Q: The target is Sterile alpha motif domain-containing protein 13: MRGVAEVKEPCSLPMLSVDMEHKENGSVGVKNSMENGRPPDPADWAVMDVVNYFRTAGFEEQASAFQEQEIDGKSLLLMTRNDVLTGLQLKLGPALKIYEYHVKPLQTKHLKNNSS

The starting minibinder is: SRLARIARLIRRIIRLGEGDQEILEYVRNYLIRQIERLARAAGSPAAFEAILEEIEENLEAVVEVLERQ

The two are predicted to dock like this:
Amino acid sequence: MRGVAEVKEPCSLPMLSVDMEHKENGSVGVKNSMENGRPPDPADWAVMDVVNYFRTAGFEEQASAFQEQEIDGKSLLLMTRNDVLTGLQLKLGPALKIYEYHVKPLQTKHLKNNSS
Amino acid sequence: SRLARIARLIRRIIRLGEGDQEILEYVRNYLIRQIERLARAAGSPAAFEAILEEIEENLEAVVEVLERQ
């Protein structure tokens, strides 16, 4: 005896956000998608999201410095060039690349996305 | 030679970094610390050469970043 599992097939979605009368939240959902398992806005990154970002960016040796200093996304967005170049005890080359290729662009993108 | 390449990288950094005294000062301080490391490694040719290689790699990274700007 196996329930014939009479599925009422009409892929009726359980999207209970009825507050969205049109049920066409596709455009909104895209903005909130996770990227590589972390929030799209660096301001929402936890410490391990920051560490993983730099690890996947090719700075695995340096990524532990962010964990040791408990640098989360909000802290990352507030770091100055001097904070990165001298505050993490990194070698000059990697520290400068981390700032110029990653920290500074993330800060710039965040400012653009949050300016009205 | 490696020393000659390092010298050329330093001259290039000075030229590229004109107007950015903060980066020039960081590189200067970095190099002073490396001179101290080289002095301590003077009795070990392998350690001395490894330090020179590291210096060259770091200075190449600085040039790369400054040229991208």

A: All structures and binding effects discussed here are computed, not measured.

Q: What happens when the binder takes tyrosine 30 to methionine and alanine 46 to arginine?

A: The modelled interface improves, and this mutant becomes the current lead. In helix 2, Met30 rests against the target's Leu92, as the tyrosine did, while position 46 in helix 3 makes no lasting contact before or after. A flexible, nonpolar methionine may fit the leucine better, but neither mutation can be credited separately.

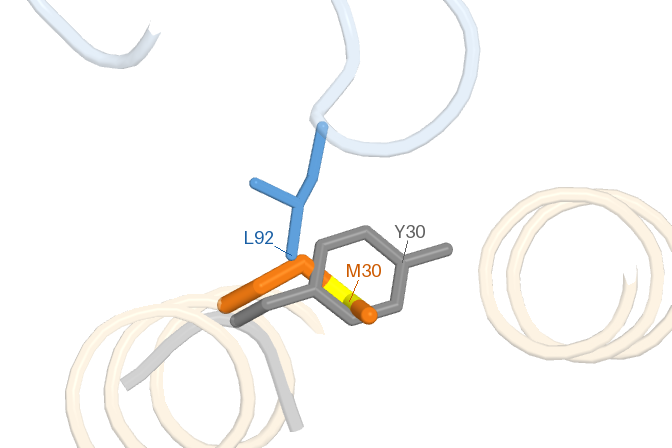
Tyrosine 30 to methionine beside Leu92, with the old side chain gray, the new one orange and the target blue. Each close-up shows one of several predicted models, with close polar atoms joined by dashes; some don't hold up in repeat predictions, and the text doesn't count them.

Q: What about methionine 30 to phenylalanine, glutamate 54 to arginine, arginine 68 to lysine and glutamine 69 to glutamate?

A: Predicted affinity is far lower, with no reliable binding pose. In the current lead, these positions meet the target's Leu92, Lys91, Tyr101 and Glu100, respectively. Arg54 would replace a salt bridge with two positive charges, and Glu69 a hydrogen bond with two negative ones, so repulsion is a plausible cause.

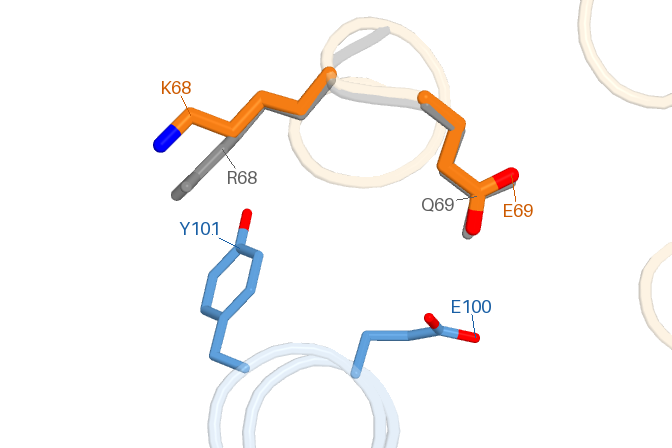
Glutamine 69 to glutamate and arginine 68 to lysine, overlaid on the earlier pose near the target's Glu100 and Tyr101.

Q: How does glutamate 18 to arginine fare?

A: It is predicted to be helpful and joins the current lead. This loop position has no stable contact with the target as either residue, so the contacts leave the gain unexplained.

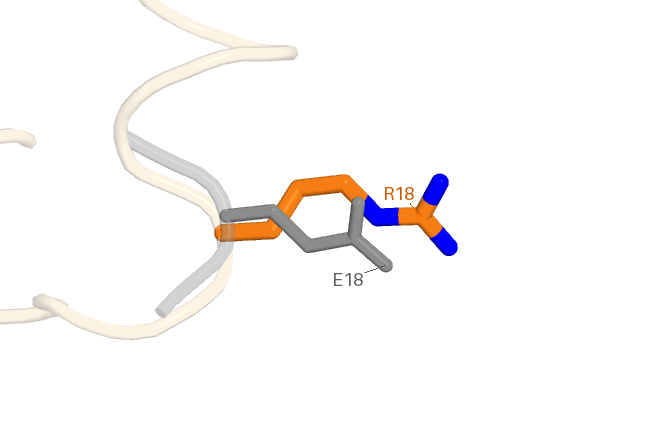
Glutamate 18 to arginine, with no target residue close enough to show.

Q: And glutamate 22 to glutamine with valine 62 to alanine?

A: The modelled interface deteriorates sharply, and the binder cannot be placed with confidence. Its Glu22 only grazes the target's Arg81, whereas Val62 in helix 3 sits against the target's Leu92 and Leu96. Alanine may leave a hollow there, though losing the negative charge could also matter.

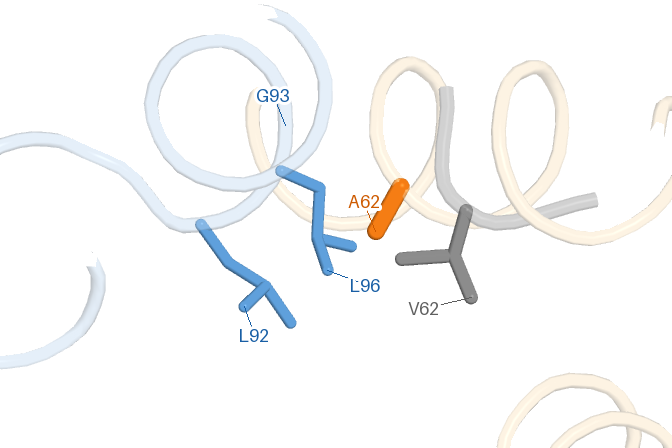
Valine 62 to alanine beside the target's Leu92, Gly93 and Leu96.

Q: What comes of aspartate 20 to glutamine, asparagine 58 to tyrosine, alanine 61 to tyrosine and glutamate 64 to aspartate?

A: Together they are predicted to be very harmful, leaving the pose uncertain. In the current lead, Asp20 and Glu64 form salt bridges with the target's Arg81 and Lys97. Binder Asn58 hydrogen-bonds to the target backbone at Leu92 and Gly93, and Ala61 lies against that glycine. Two tyrosines may crowd this close approach, while the other mutations could weaken the charge pairing.

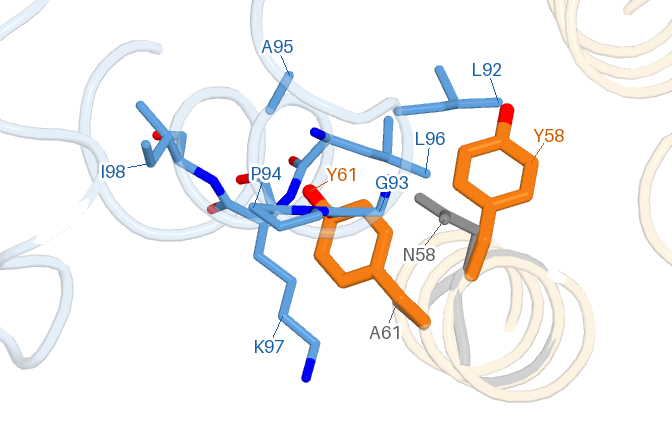
Alanine 61 to tyrosine and asparagine 58 to tyrosine, overlaid on the earlier pose along the target's Leu92 to Ile98.

Q: Suppose the mutations are asparagine 58 to arginine and valine 65 to leucine?

A: Predicted affinity is much lower, and no dependable pose emerges. Arginine is probably too long to reproduce the backbone hydrogen bonds of Asn58. The binder's Val65 nestles among the target's Leu96, Lys97, Glu100 and Tyr101, where a larger leucine may not fit.

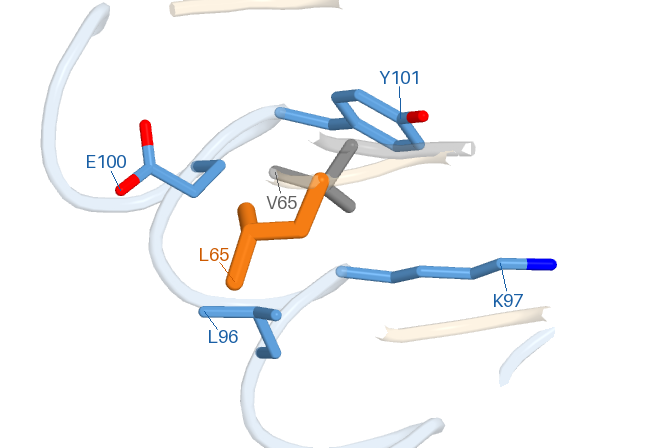
Valine 65 to leucine, overlaid on the earlier pose among the target's Leu96, Lys97, Glu100 and Tyr101.

Q: What does valine 27 to alanine do?

A: The modelled interface deteriorates badly. Val27 in helix 2 presses against the target's Leu92, which alanine hardly reaches, and the binder's Gln69 also loses its hydrogen bond to the target's Glu100. Nonpolar bulk here seems to help seat the whole binder.

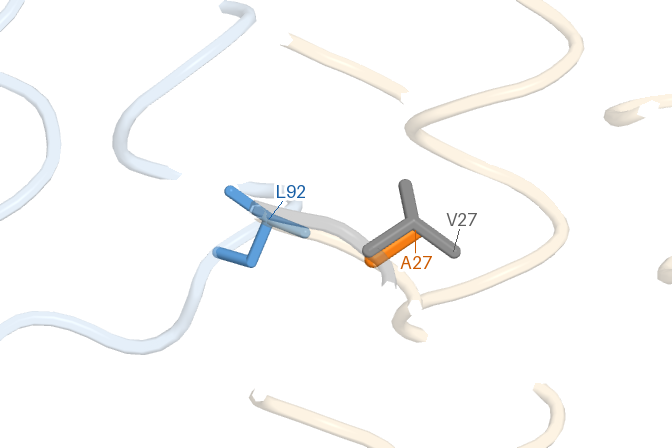
Valine 27 to alanine next to the target's Leu92.

Q: And asparagine 58 to isoleucine?

A: This mutation is predicted to be very harmful, with no trustworthy pose. Isoleucine is similar in size but lacks the amide that bonds to the target backbone at Leu92 and Gly93. As nothing else changes, this suggests that those hydrogen bonds anchor helix 3, consistent with the mutants carrying tyrosine or arginine here.

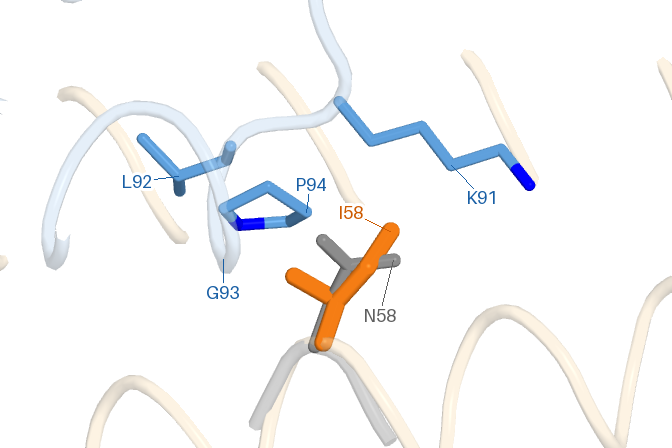
Asparagine 58 to isoleucine beside the target's Lys91, Leu92, Gly93 and Pro94.

Q: How about tyrosine 26 to aspartate?

A: Predicted affinity is far lower. Tyr26 in helix 2 hydrogen-bonds to the target's Asn82 and covers its Leu85, Thr86 and Leu92. Aspartate keeps only Leu85 of these and gains a salt bridge to the target's Arg81, but the binder's Asp20 loses its own bridge to that arginine, and Gln69 its hydrogen bond. In this setting, the new charge pair apparently cannot repay the losses.

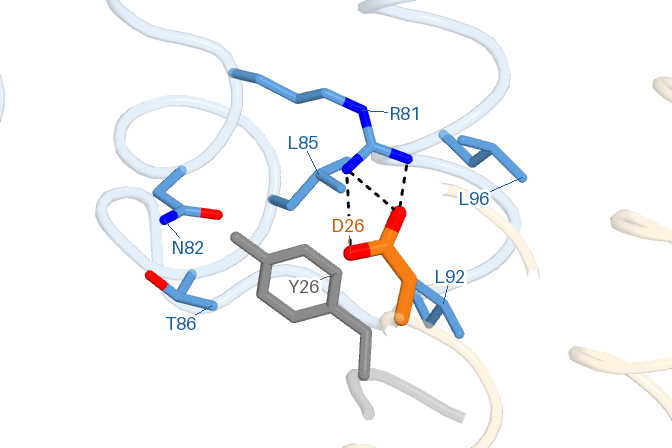
Tyrosine 26 to aspartate near the target's Arg81, Asn82, Leu85, Thr86 and Leu92.

Q: What follows from tyrosine 26 to threonine, glutamate 54 to glutamine, arginine 68 to methionine and glutamine 69 to asparagine?

A: The modelled interface deteriorates severely, and the binder's placement becomes unclear. Threonine probably cannot span the surface that Tyr26 covers. The other mutations alter the partners of the target's Lys91, Tyr101 and Glu100, so several losses may add up.

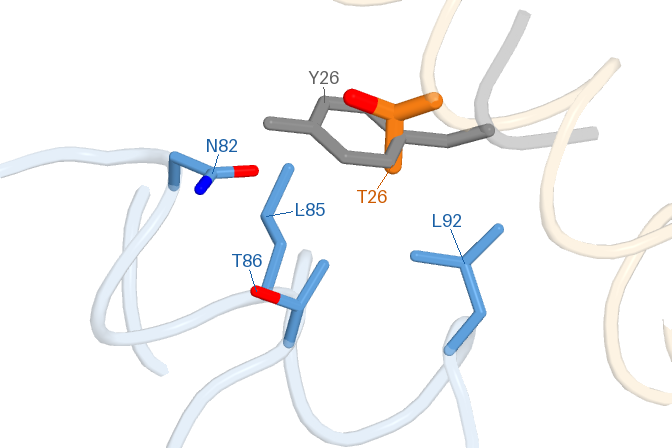
Tyrosine 26 to threonine near the target's Asn82, Leu85, Thr86 and Leu92.

Q: What is the effect of glutamate 53 to arginine?

A: It is predicted to be harmless but brings no gain, so the current lead keeps Glu53. Neither side chain at this helix 3 position steadily touches the target, which may be why the charge reversal is tolerated.

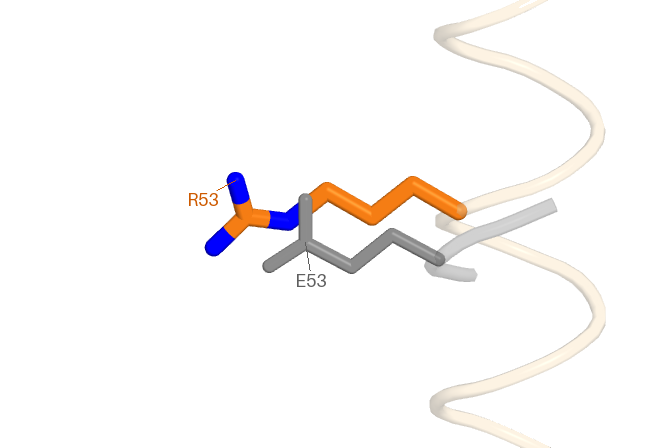
Glutamate 53 to arginine, with no target residue near enough to draw.

Q: And glutamate 54 to lysine with glutamine 69 to valine?

A: This mutant has much lower predicted affinity. The two positions let go of the target's Lys91 and Glu100, and the binder shifts. Its Glu22 now leans on the target's Arg81 and Asn82, and its Ile23 on Leu92, but its Tyr26 loses Asn82 and Leu85, and its Met30 leaves Leu92. The original pair may help hold the binder in register.

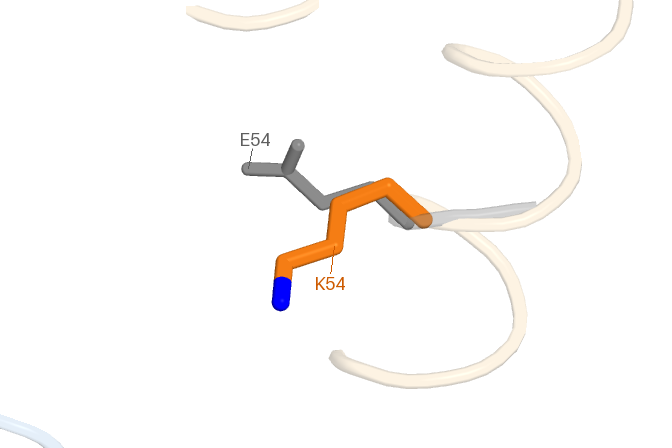
Glutamate 54 to lysine, with the old binder overlaid on the new pose and no target residue close enough to show.

Q: What about aspartate 20 to histidine, tyrosine 26 to aspartate, glutamate 60 to isoleucine and alanine 61 to aspartate?

A: The modelled interface improves greatly, and all four enter the current lead. His20 gives up the salt bridge to the target's Arg81, and Asp26 forms one, keeping only Leu92 of the tyrosine's contacts. Asp61 still lies on the target's Gly93 and adds packing and a salt bridge with its Lys97. Position 60 has no lasting contact either way. The binder's Glu22 and Glu64 also settle against Arg81 and Lys97, while its Val62 parts from Leu92.

Since Asp26 alone is predicted to be harmful, context matters. Removing Asp20 may end a competition for Arg81, and Asp61 may add a grip of its own, but neither idea is isolated here.

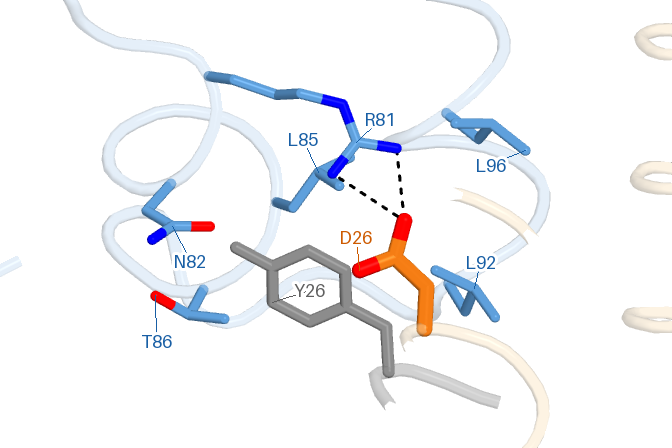
Tyrosine 26 to aspartate among the target's Arg81, Asn82, Leu85, Thr86, Leu92 and Leu96.

Q: How does glutamate 54 to lysine fare by itself?

A: Predicted affinity is far lower. Glu54 in helix 3 lies along the target's Lys91, which the new lysine scarcely brushes. Like charges probably push apart, in keeping with the earlier mutants that put arginine or lysine here.

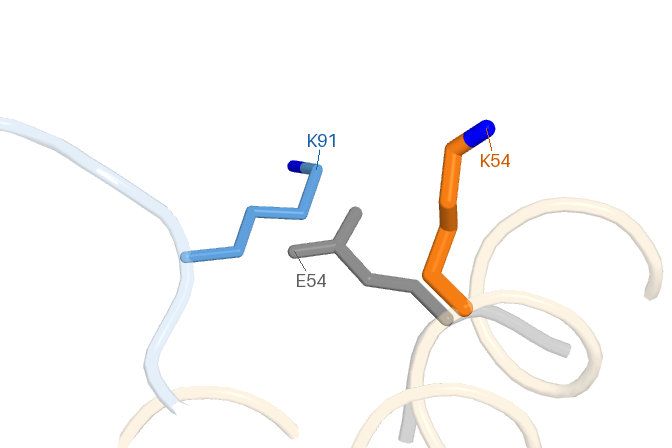
Glutamate 54 to lysine beside the target's Lys91.

Q: What happens with glutamate 22 to aspartate, isoleucine 23 to methionine, arginine 68 to threonine and glutamine 69 to leucine?

A: The set is predicted to be harmful. Asp22 retains the packing and salt bridge with the target's Arg81, and Met23 still meets its Leu96. Thr68 trades packing against the target's Tyr101 for a hydrogen bond, while Leu69 loses the hydrogen bond to its Glu100 and hardly touches it. A looser hold at the binder's end is one possible explanation.

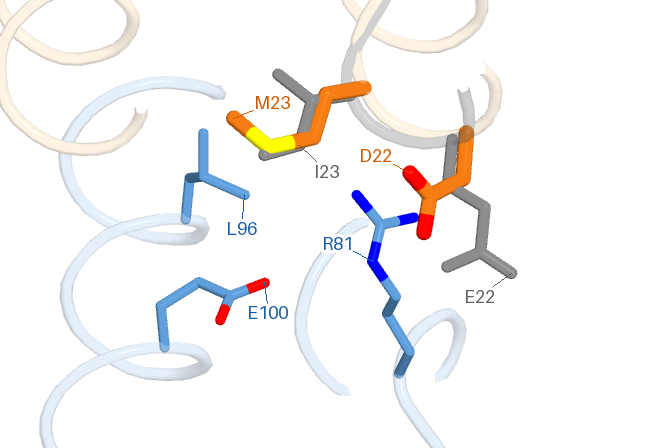
Isoleucine 23 to methionine and glutamate 22 to aspartate, with the target's Arg81, Leu96 and Glu100.

Q: And glutamate 22 to glutamine, aspartate 26 to alanine, aspartate 61 to serine and glutamate 64 to arginine?

A: The modelled interface deteriorates drastically, with no convincing pose left. In the current lead, Glu22 and Asp26 pair with the target's Arg81, and Asp61 and Glu64 with its Lys97. This mutant removes those acids and puts a positive charge by Lys97, probably erasing much of the electrostatic attraction.

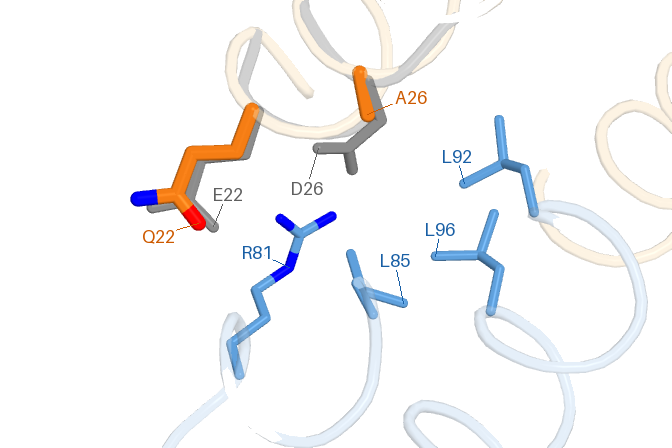
Aspartate 26 to alanine and glutamate 22 to glutamine, overlaid on the earlier pose near the target's Arg81, Leu85, Leu92 and Leu96.

Q: Which design comes out best overall?

A: The current lead, carrying Arg18, His20, Asp26, Met30, Arg46, Ile60 and Asp61. Its interface is confidently modelled, and its predicted affinity is far higher than at the start.

Its sequence is: SRLARIARLIRRIIRLGRGHQEILEDVRNMLIRQIERLARAAGSPRAFEAILEEIEENLIDVVEVLERQ

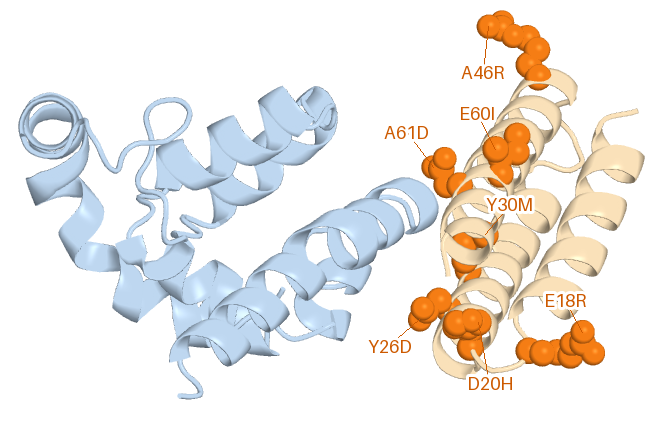
The final complex, with the target pale blue, the binder pale orange and side chains that differ from the start as orange spheres.

Q: What does this target want from a binder?

A: The predictions favor a nonpolar center flanked by acids. Binder Ile23, Met30 and Val65 cover the target's Leu92 and Leu96, and the small amide of Asn58 bonds to the neighboring target backbone. Acids at binder positions 22 and 26 face the target's Arg81, those at 61 and 64 its Lys97, and Glu54 its Lys91. At the binder's end, Arg68 rests on the target's Tyr101, and polar Gln69 bonds to its Glu100.

The predictions disfavor replacing Asn58, shrinking Val27 or putting a positive charge at 54. Combined mutants also caution against shrinking Val62, stripping away the acids or making position 69 nonpolar. Aspartate at 26 is favored over tyrosine only alongside its companion mutations, so that group is best kept together.